Side-chain swaps in a minibinder against a bacterial cytosolic protein

The surface covered by the binder was a β-sheet face, flanked by charged loops and a hydrophobic N-terminal helix, on a cytosolic protein from bacteria. The binder, a 93-residue helical protein, lay across it mainly through its second helix, with its third helix at one edge. All structures and binding effects described here were inferred by computation, not observed.

Target sequence: MSLFQNIQRFFSTHAETSDRHPSEELKSRYYKAASKEALNAVKEVLEGLDGCKVTSVSEERGEISAEIKKTRKAFVVATVVSIRPFDTAVDFNVSTETFLPTDFGYSRGLVSTLYSELDGKLQESVHSNN

Starting binder sequence: DEFERLFDEIQDLLFRFLERRARRREREESDEEVDELRREVREHFRAVRQLPKLFQRIRRFGPGGDSAPLRRQLLANLRFRQRLLRSYIDDDQ

This is the structural model for those sequences.
Amino acid sequence: MSLFQNIQRFFSTHAETSDRHPSEELKSRYYKAASKEALNAVKEVLEGLDGCKVTSVSEERGEISAEIKKTRKAFVVATVVSIRPFDTAVDFNVSTETFLPTDFGYSRGLVSTLYSELDGKLQESVHSNN
Amino acid sequence: DEFERLFDEIQDLLFRFLERRARRREREESDEEVDELRREVREHFRAVRQLPKLFQRIRRFGPGGDSAPLRRQLLANLRFRQRLLRSYIDDDQ
């Protein structure tokens, strides 16, 4: 399998959020929280997931990394970015470890779960999505 | 300008790392070693993929406000990724 085929397979087993993502479930969400509060909430959500272990936290970078060990191994990087004192974006980047050419939406499902749990801990900001 | 240069360097370092690891695994030709390369690629790619989002937020929300915290966070992220990828390239030799 060529390097290009491995790169293509990586994107098929990967889901990440962005402000202008065409899929609503993968659009970045903003919360009425300070960056440290948002980071702690994300950490709690990750620690509450079955089989999930937080492997790194950096307040300076606004970053948390985690590993999920279930029937499929998955990896998560979460980033918090405060654009104003109580307006913080939270982004997720999730990939799965699989020998298959796709994960059949597993990574996207993890993103949806993470945001759903986070919505239970923080109040979402109302934003114009330009 | 410095942020874009650092980001370009990080992308170059990542591609160099991937290319070096791919060449090594082709010589060894085991399915397990190919899977290990794929895992290593994913570890680094996930981290690098978060950087454009910080760039976008500085551009979209920085004007007209105090963007110093955003810029400091971006620089911390860029410097960390640069050092980490250079470390991997040096170790991989």

Each step made three swaps in the working design, the best binder up to that point, and was compared with it. Swapped residues belong to the binder, and their contact partners to the target.

Step 1. The swaps were Arg42Asn, Arg57Met and Asn77Pro. Arg42 had rested on target Phe10 and Glu97, Arg57 had formed salt bridges with Asp19 and Asp91, and Asn77 had hydrogen-bonded to the backbone of Arg61. The change was predicted to hurt binding severely and was discarded. No reliable placement of the binder emerged. Methionine cannot pair with aspartates and proline disrupts helices, so either could have been responsible.

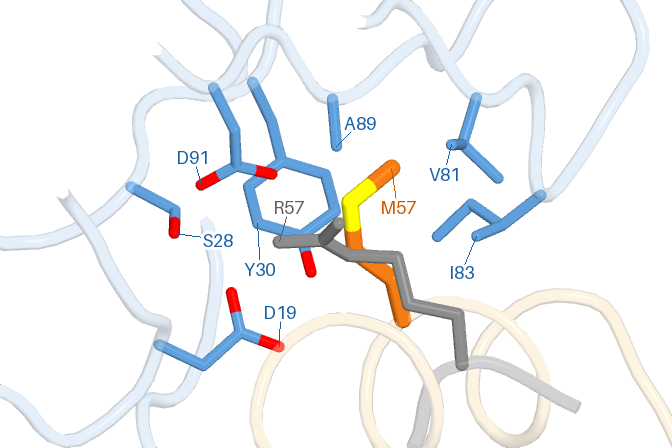
Arg57Met, overlaid on the earlier design's pose near target Asp19, Tyr30 and Asp91, with the old side chain gray, the new one orange and target residues blue. The close-ups each come from a single predicted structure, whose polar contacts are dashed; only those that persist from model to model count as bonds in the text.

Step 2. Arg42Tyr, Arg49Met and Gln50Met replaced, respectively, contacts with target Phe10 and Glu97, a salt bridge to Glu16, and a hydrogen bond to Thr79. These swaps left a weaker predicted binder, which was dropped. Tyr42 lay against Phe10 and Phe75, Met49 only grazed Glu16, and Met50 touched Thr79 without bonding to it. The added hydrophobic contact apparently did not repay the lost polar interactions.

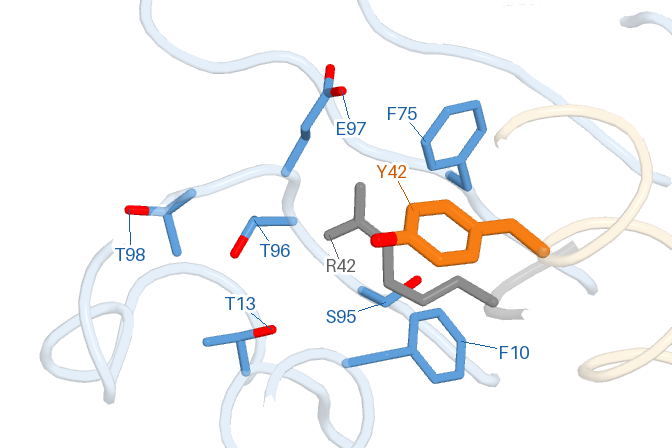
Arg42Tyr with target Phe10, Phe75 and Glu97.

Step 3. This step combined Arg42Asn, Glu43Arg and Arg57Lys. Arg42 had touched target Phe10 and Glu97, Glu43 had no lasting partner, and Arg57 had bridged Asp19 and Asp91 while hydrogen-bonding to Ser28 and Tyr30. The computed verdict was stabilizing, and the variant became the working design. Asn42 stayed on Phe10, Arg43 remained free, and Lys57 kept both salt bridges but neither hydrogen bond. Binder Lys53 gained a bond to the backbone of target Phe92. Charge therefore seemed to be what mattered at position 57, although the gain could not be assigned to one swap.

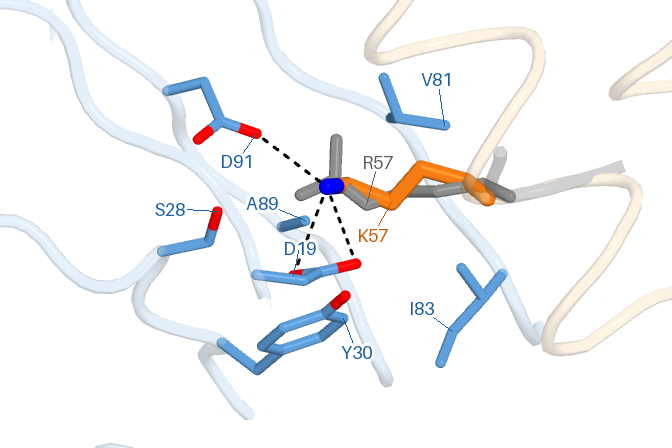
Arg57Lys with target Asp19, Ser28, Tyr30 and Asp91.

Step 4. The swaps were Leu18Phe, Arg39Lys and Arg49Ser. Leu18 had brushed target Leu3 and Ile7, while Arg39 and Arg49 had paired with Glu97 and Glu16. The change hurt predicted binding and was not kept. Phe18 found no stable contact, Lys39 lost its salt bridge but stayed near the like-charged Lys73, and Ser49 bonded to Asn93 instead. Losing two ion pairs at once may have been the cost.

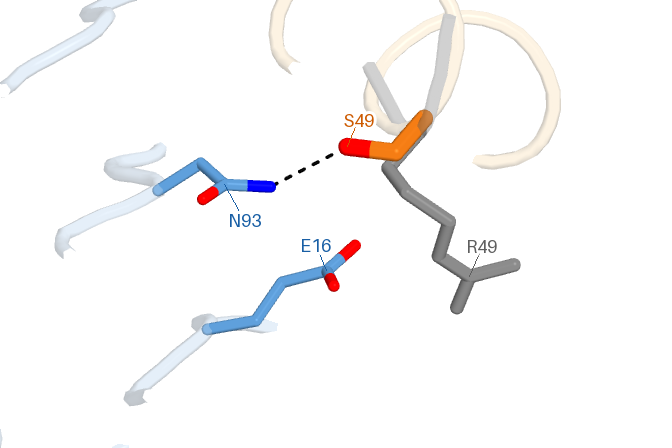
Arg49Ser with target Glu16 and Asn93.

Step 5. Arg38Ala, Ala76Glu and Arg81Asn were introduced. Arg38 and Arg81 had formed salt bridges with target Glu97 and Glu63, each also lying near a target arginine, and Ala76 had sat against Glu60. The resulting binder was expected to be weaker and was set aside. Ala38 touched Phe10, Asn81 lost contact, and Glu76 placed a negative charge beside Glu60. Repulsion and the two missing bridges were plausible causes.

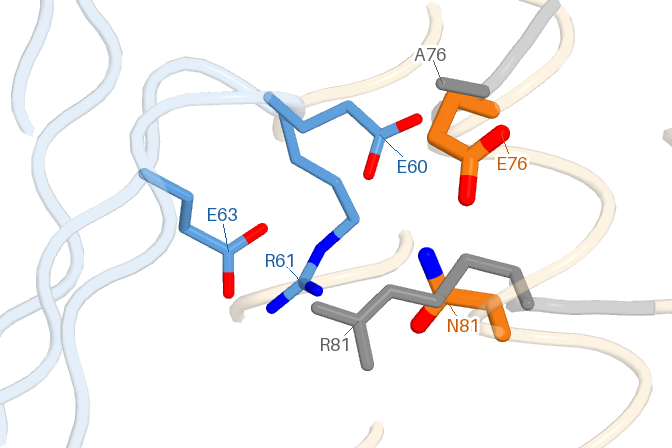
Ala76Glu and Arg81Asn with target Glu60, Arg61 and Glu63.

Step 6. The swaps were Arg25Tyr, Asn42His and Leu54His. Arg25 had scarcely reached target Ser2, Asn42 had touched Phe10, and Leu54 had covered Thr79 and Val81. The variant was judged neutral for predicted binding, so the working design stood. Tyr25 met Ser2 and Leu3, both Tyr25 and His42 hydrogen-bonded to Asn6, and His54 retained only Val81. Gains at the target's helix may have offset a poorer fit on its sheet.

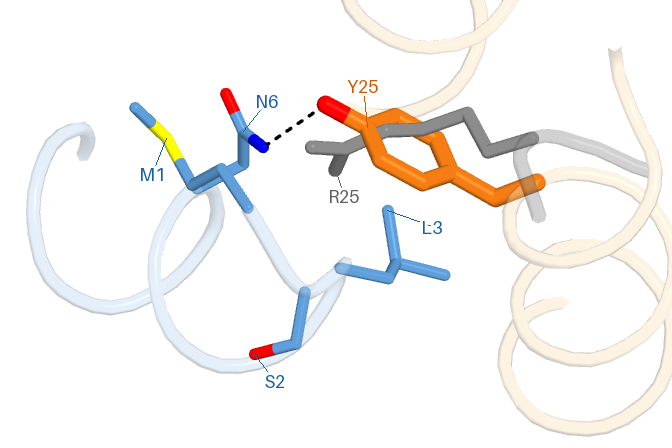
Arg25Tyr with target Ser2, Leu3 and Asn6.

Step 7. Arg46Tyr, Gln50Tyr and Ala76His were made together. Arg46 had touched target Phe10, Phe75 and Asn93 and bonded to Ser95, Gln50 had touched Val77 and bonded to Thr79, and Ala76 had met Glu60. The change was predicted to hurt binding and was discarded. Tyr46 lay on the sheet without the Ser95 bond, Tyr50 bonded to Asp91 instead of Thr79, and His76 bonded to Glu60. Binder Lys53 lost its packing against target Asp91, suggesting that the rings crowded the interface.

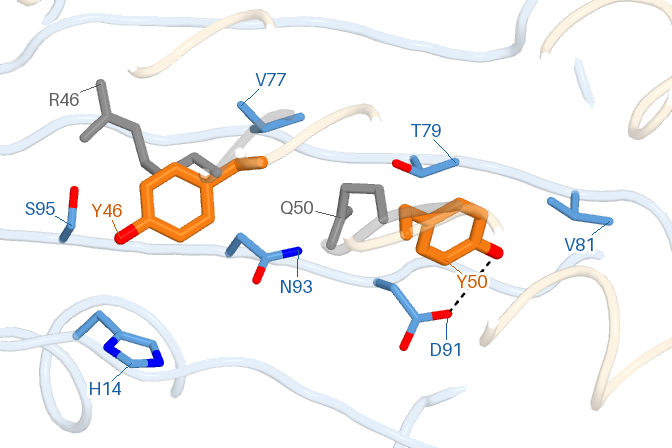
Arg46Tyr and Gln50Tyr with target Val77, Thr79, Asp91 and Ser95.

Step 8. Arg38His, Phe45Leu and Arg49His replaced residues that had, in turn, paired with target Glu97, rested on Phe10 and Phe11, and paired with Glu16. The swaps left an about equally good predicted binder and were not adopted. His38 and Leu45 made no persistent contact, and His49 only skimmed Glu16 and Asn93. These contacts thus appeared dispensable, which argued against blaming earlier declines on the salt bridge at position 38 or 49 alone.

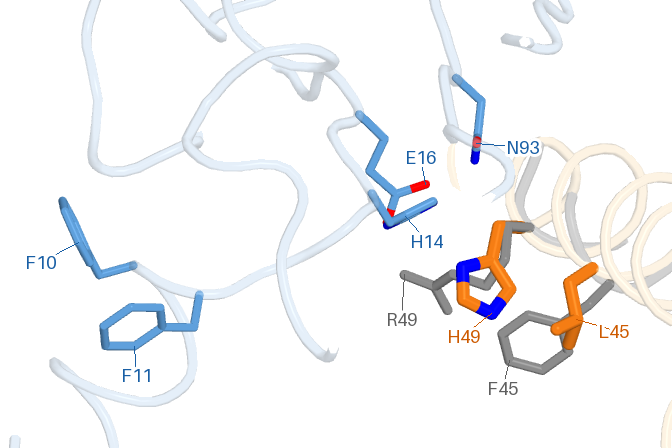
Arg49His and Phe45Leu with target Phe10, Phe11 and Glu16.

Step 9. The swaps were Glu19Phe, Arg39Tyr and Phe80Tyr. Glu19 had no regular partner, Arg39 had paired with target Glu97 near Lys73, and Phe80 had lain against Arg61. The computed verdict was neutral, and the working design was retained. Phe19 stayed clear of the target, Tyr80 kept Arg61, and Tyr39 bonded to Glu67 and touched Phe75, perhaps compensating for the lost salt bridge.

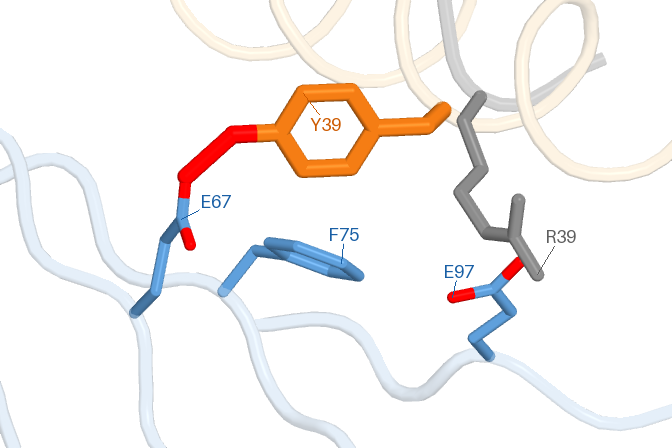
Arg39Tyr with target Glu67, Phe75 and Glu97.

Step 10. Glu19Gln, Phe45His and Arg49Lys were tested. Glu19 had been free, Phe45 had touched target Phe10 and Phe11, and Arg49 had paired with Glu16. The change was neutral for modelled binding and was not carried forward. Lys49 preserved the salt bridge, while Gln19 and His45 held no contact. Phe45 again seemed to contribute little.

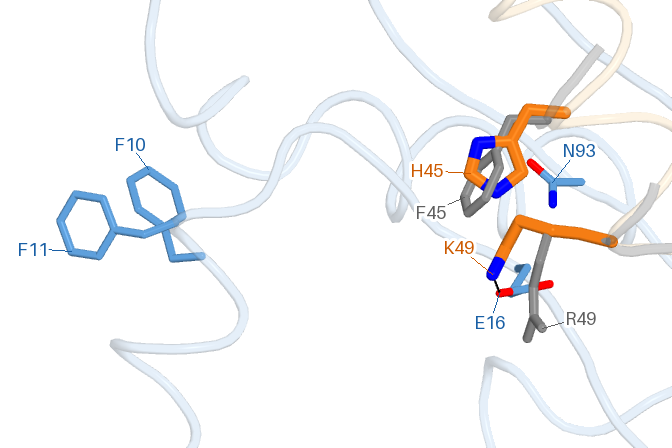
Arg49Lys and Phe45His with target Phe10, Phe11 and Glu16.

Step 11. The swaps were Leu18Trp, Glu19Val and Lys53Tyr. Leu18 had grazed target Leu3 and Ile7, and Glu19 had been free. Lys53 had paired with Glu16, touched Asp91 and bonded to the backbones of Thr17 and Phe92. The swaps gave a weaker predicted binder, which was dropped. Trp18 and Val19 had no lasting partners, and Tyr53 bonded to Glu16 and touched Ser18. Loss of the lysine's charge and backbone bonds was the likeliest cause.

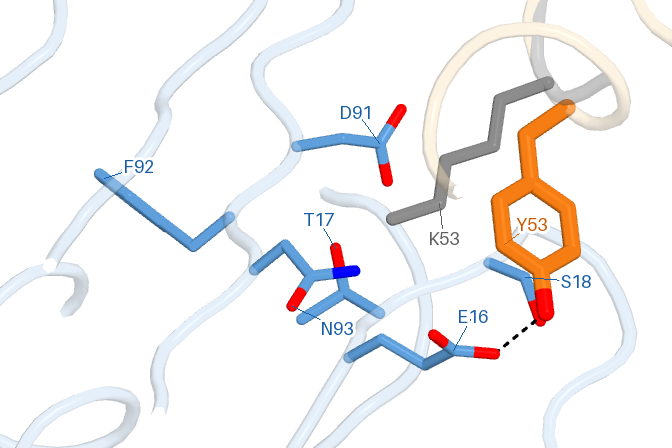
Lys53Tyr with target Glu16, Thr17, Asp91 and Phe92.

Step 12. Arg49Ser, Asn77Asp and Phe80Glu were combined. Arg49 had paired with target Glu16, Asn77 had bonded to the backbone of Arg61, and Phe80 had lain along that arginine. The variant was computed to be strongly destabilizing for binding and was discarded. It could not be positioned with confidence. Two new acids near target Glu60 and Glu63 may have been repelled, and aspartate lacks the amide with which asparagine donates a hydrogen bond.

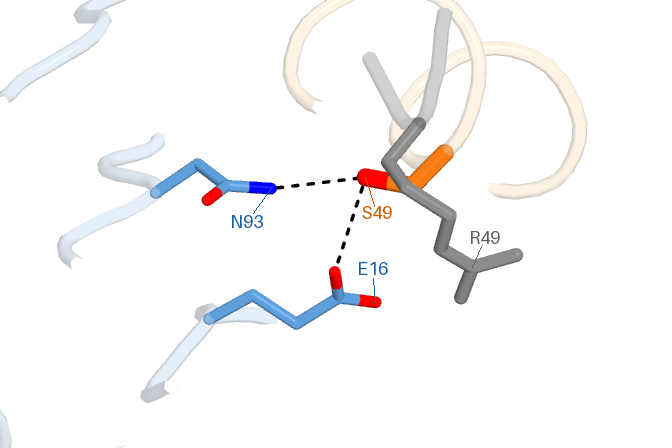
Arg49Ser with target Glu16 and Asn93.

Step 13. The swaps were Leu18Ala, Phe45Met and Gln50Leu. Leu18 had brushed target Leu3 and Ile7, Phe45 had met Phe10 and Phe11, and Gln50 had bonded to Thr79. The change hurt predicted binding and was not kept. Ala18 lost contact, Met45 touched Ile7 and Phe10, and Leu50 lay on Val77, Thr79 and Asn93. Leucine probably covered polar groups without satisfying them.

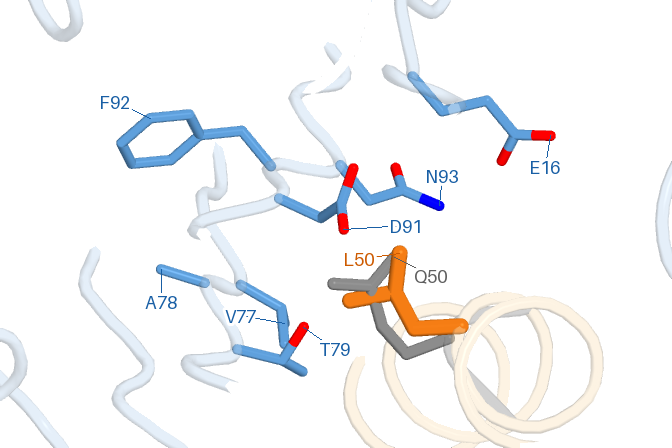
Gln50Leu with target Val77, Thr79 and Asn93.

Step 14. Gln50Phe, Gln73Met and Ala76Phe were introduced. Gln50 had bonded to target Thr79, Gln73 to the backbones of Arg61 and Val80, and Ala76 had touched Glu60. The swaps left a much weaker predicted binder, which was set aside. The binder shifted on the target, with Phe50 on Thr79 and Asp91, Met73 on Arg61, and Phe76 on Glu60 and Arg61. Added bulk and the loss of both glutamines' hydrogen bonds likely displaced it.

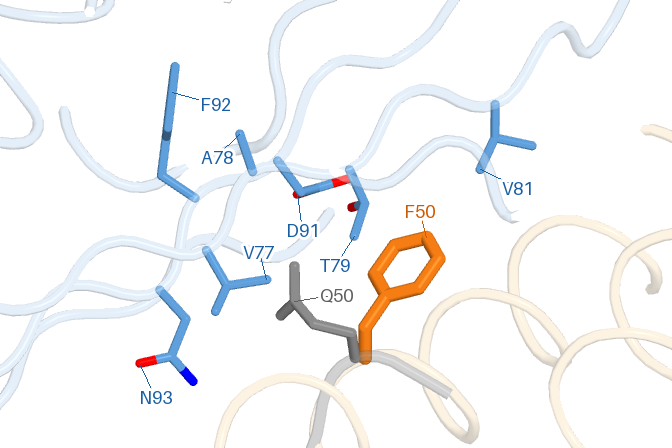
Gln50Phe with target Thr79, Asp91 and Asn93.

Step 15. Leu6Arg, Leu18Phe and Arg23Glu all fell in the first helix, where only Leu18 of the three had reached the target, lightly, at Leu3 and Ile7. The computed verdict was stabilizing, and all three swaps entered the working design. Phe18 settled on Leu3, a suitable hydrophobic partner, while Arg6 and Glu23 stayed off the interface. Phe18 had made no such contact in step 4, so its benefit may have depended on context.

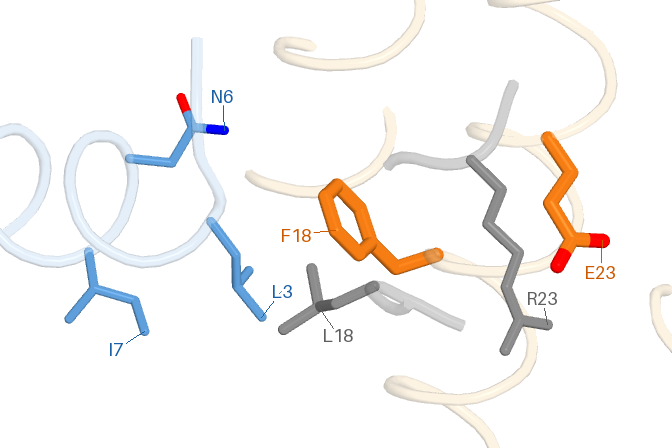
Leu18Phe and Arg23Glu with target Leu3, Asn6 and Ile7.

Step 16. The swaps were Phe18Thr, Phe45Leu and Lys53His. Phe18 had touched target Leu3, Phe45 had touched Phe10, and Lys53 had engaged Glu16, Thr17, Asp91 and Phe92. The change was predicted to hurt binding and was discarded. Thr18 and Leu45 lost contact, and His53 touched only Ser18. Since Leu45 had been tolerated in step 8, positions 53 and 18 were the more probable causes.

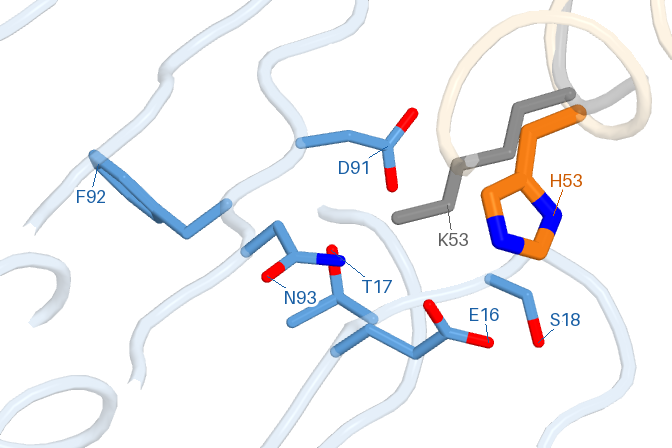
Lys53His with target Glu16, Thr17, Ser18 and Phe92.

Step 17. Arg46Met, Pro52Val and Phe61Tyr were made together. Arg46 had touched target Phe10, Phe75 and Asn93 and bonded to Ser95, Pro52 had no partner, and Phe61 had rested on Tyr30 and Ile83. The swaps yielded a stronger predicted binder, which became the working design. Met46 spread over two strands, from Phe75 to Val77 and from Asn93 to Ser95. Tyr61 kept its packing and added a bond to Tyr30, and binder Asn42 took over the bond to Ser95. Flexible methionine may have fitted the sheet better than arginine or tyrosine, and Val52, though off the interface, may have steadied the helix by replacing proline.

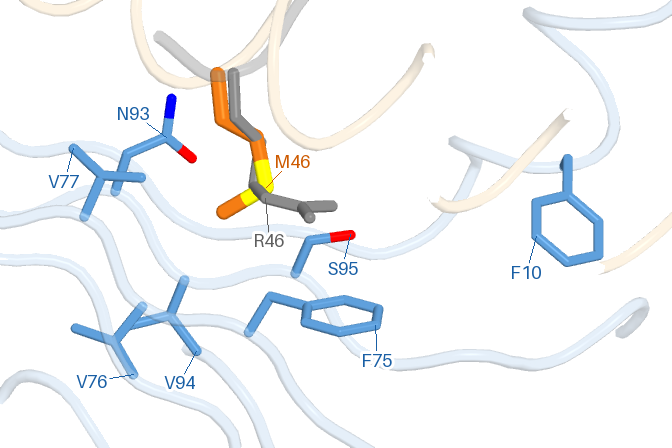
Arg46Met with target Phe75, Val77, Asn93 and Ser95.

The best design, carrying the swaps of steps 3, 15 and 17, was predicted to bind far better than the starting one, with a confidently modelled interface.

Final binder sequence: DEFERRFDEIQDLLFRFFERRAERREREESDEEVDELRREVNRHFMAVRQLVKLFQKIRRYGPGGDSAPLRRQLLANLRFRQRLLRSYIDDDQ

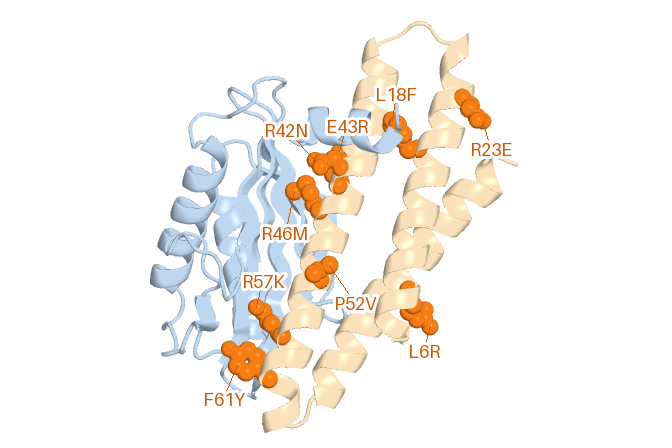
The final complex, with the target pale blue, the binder pale orange and side chains that differ from the start as orange spheres.

Although no swap was tested alone, the predictions favored a binder that met this target's polar sheet and acidic residues with matching partners. The core comprised binder Gln50 bonding to target Thr79, Lys53 engaging Glu16 and nearby backbone, and a positive residue at 57 between Asp19 and Asp91. On the third helix, the predictions favored amides at 73 and 77 for the backbone of target Arg61, a small residue at 76 and an aromatic ring at 80.

Hydrophobic contact was favored at selected sites: binder Met46 on target Phe75 and Val77, Tyr61 on Tyr30 and Ile83, and Phe18 on Leu3. Binder positions 19, 38, 39, 45 and 49 each tolerated some substitution. The predictions argued against hydrophobic or aromatic residues at 50, rings at 53, larger residues at 76, proline at 77, and new acids facing target Glu60 and Glu63.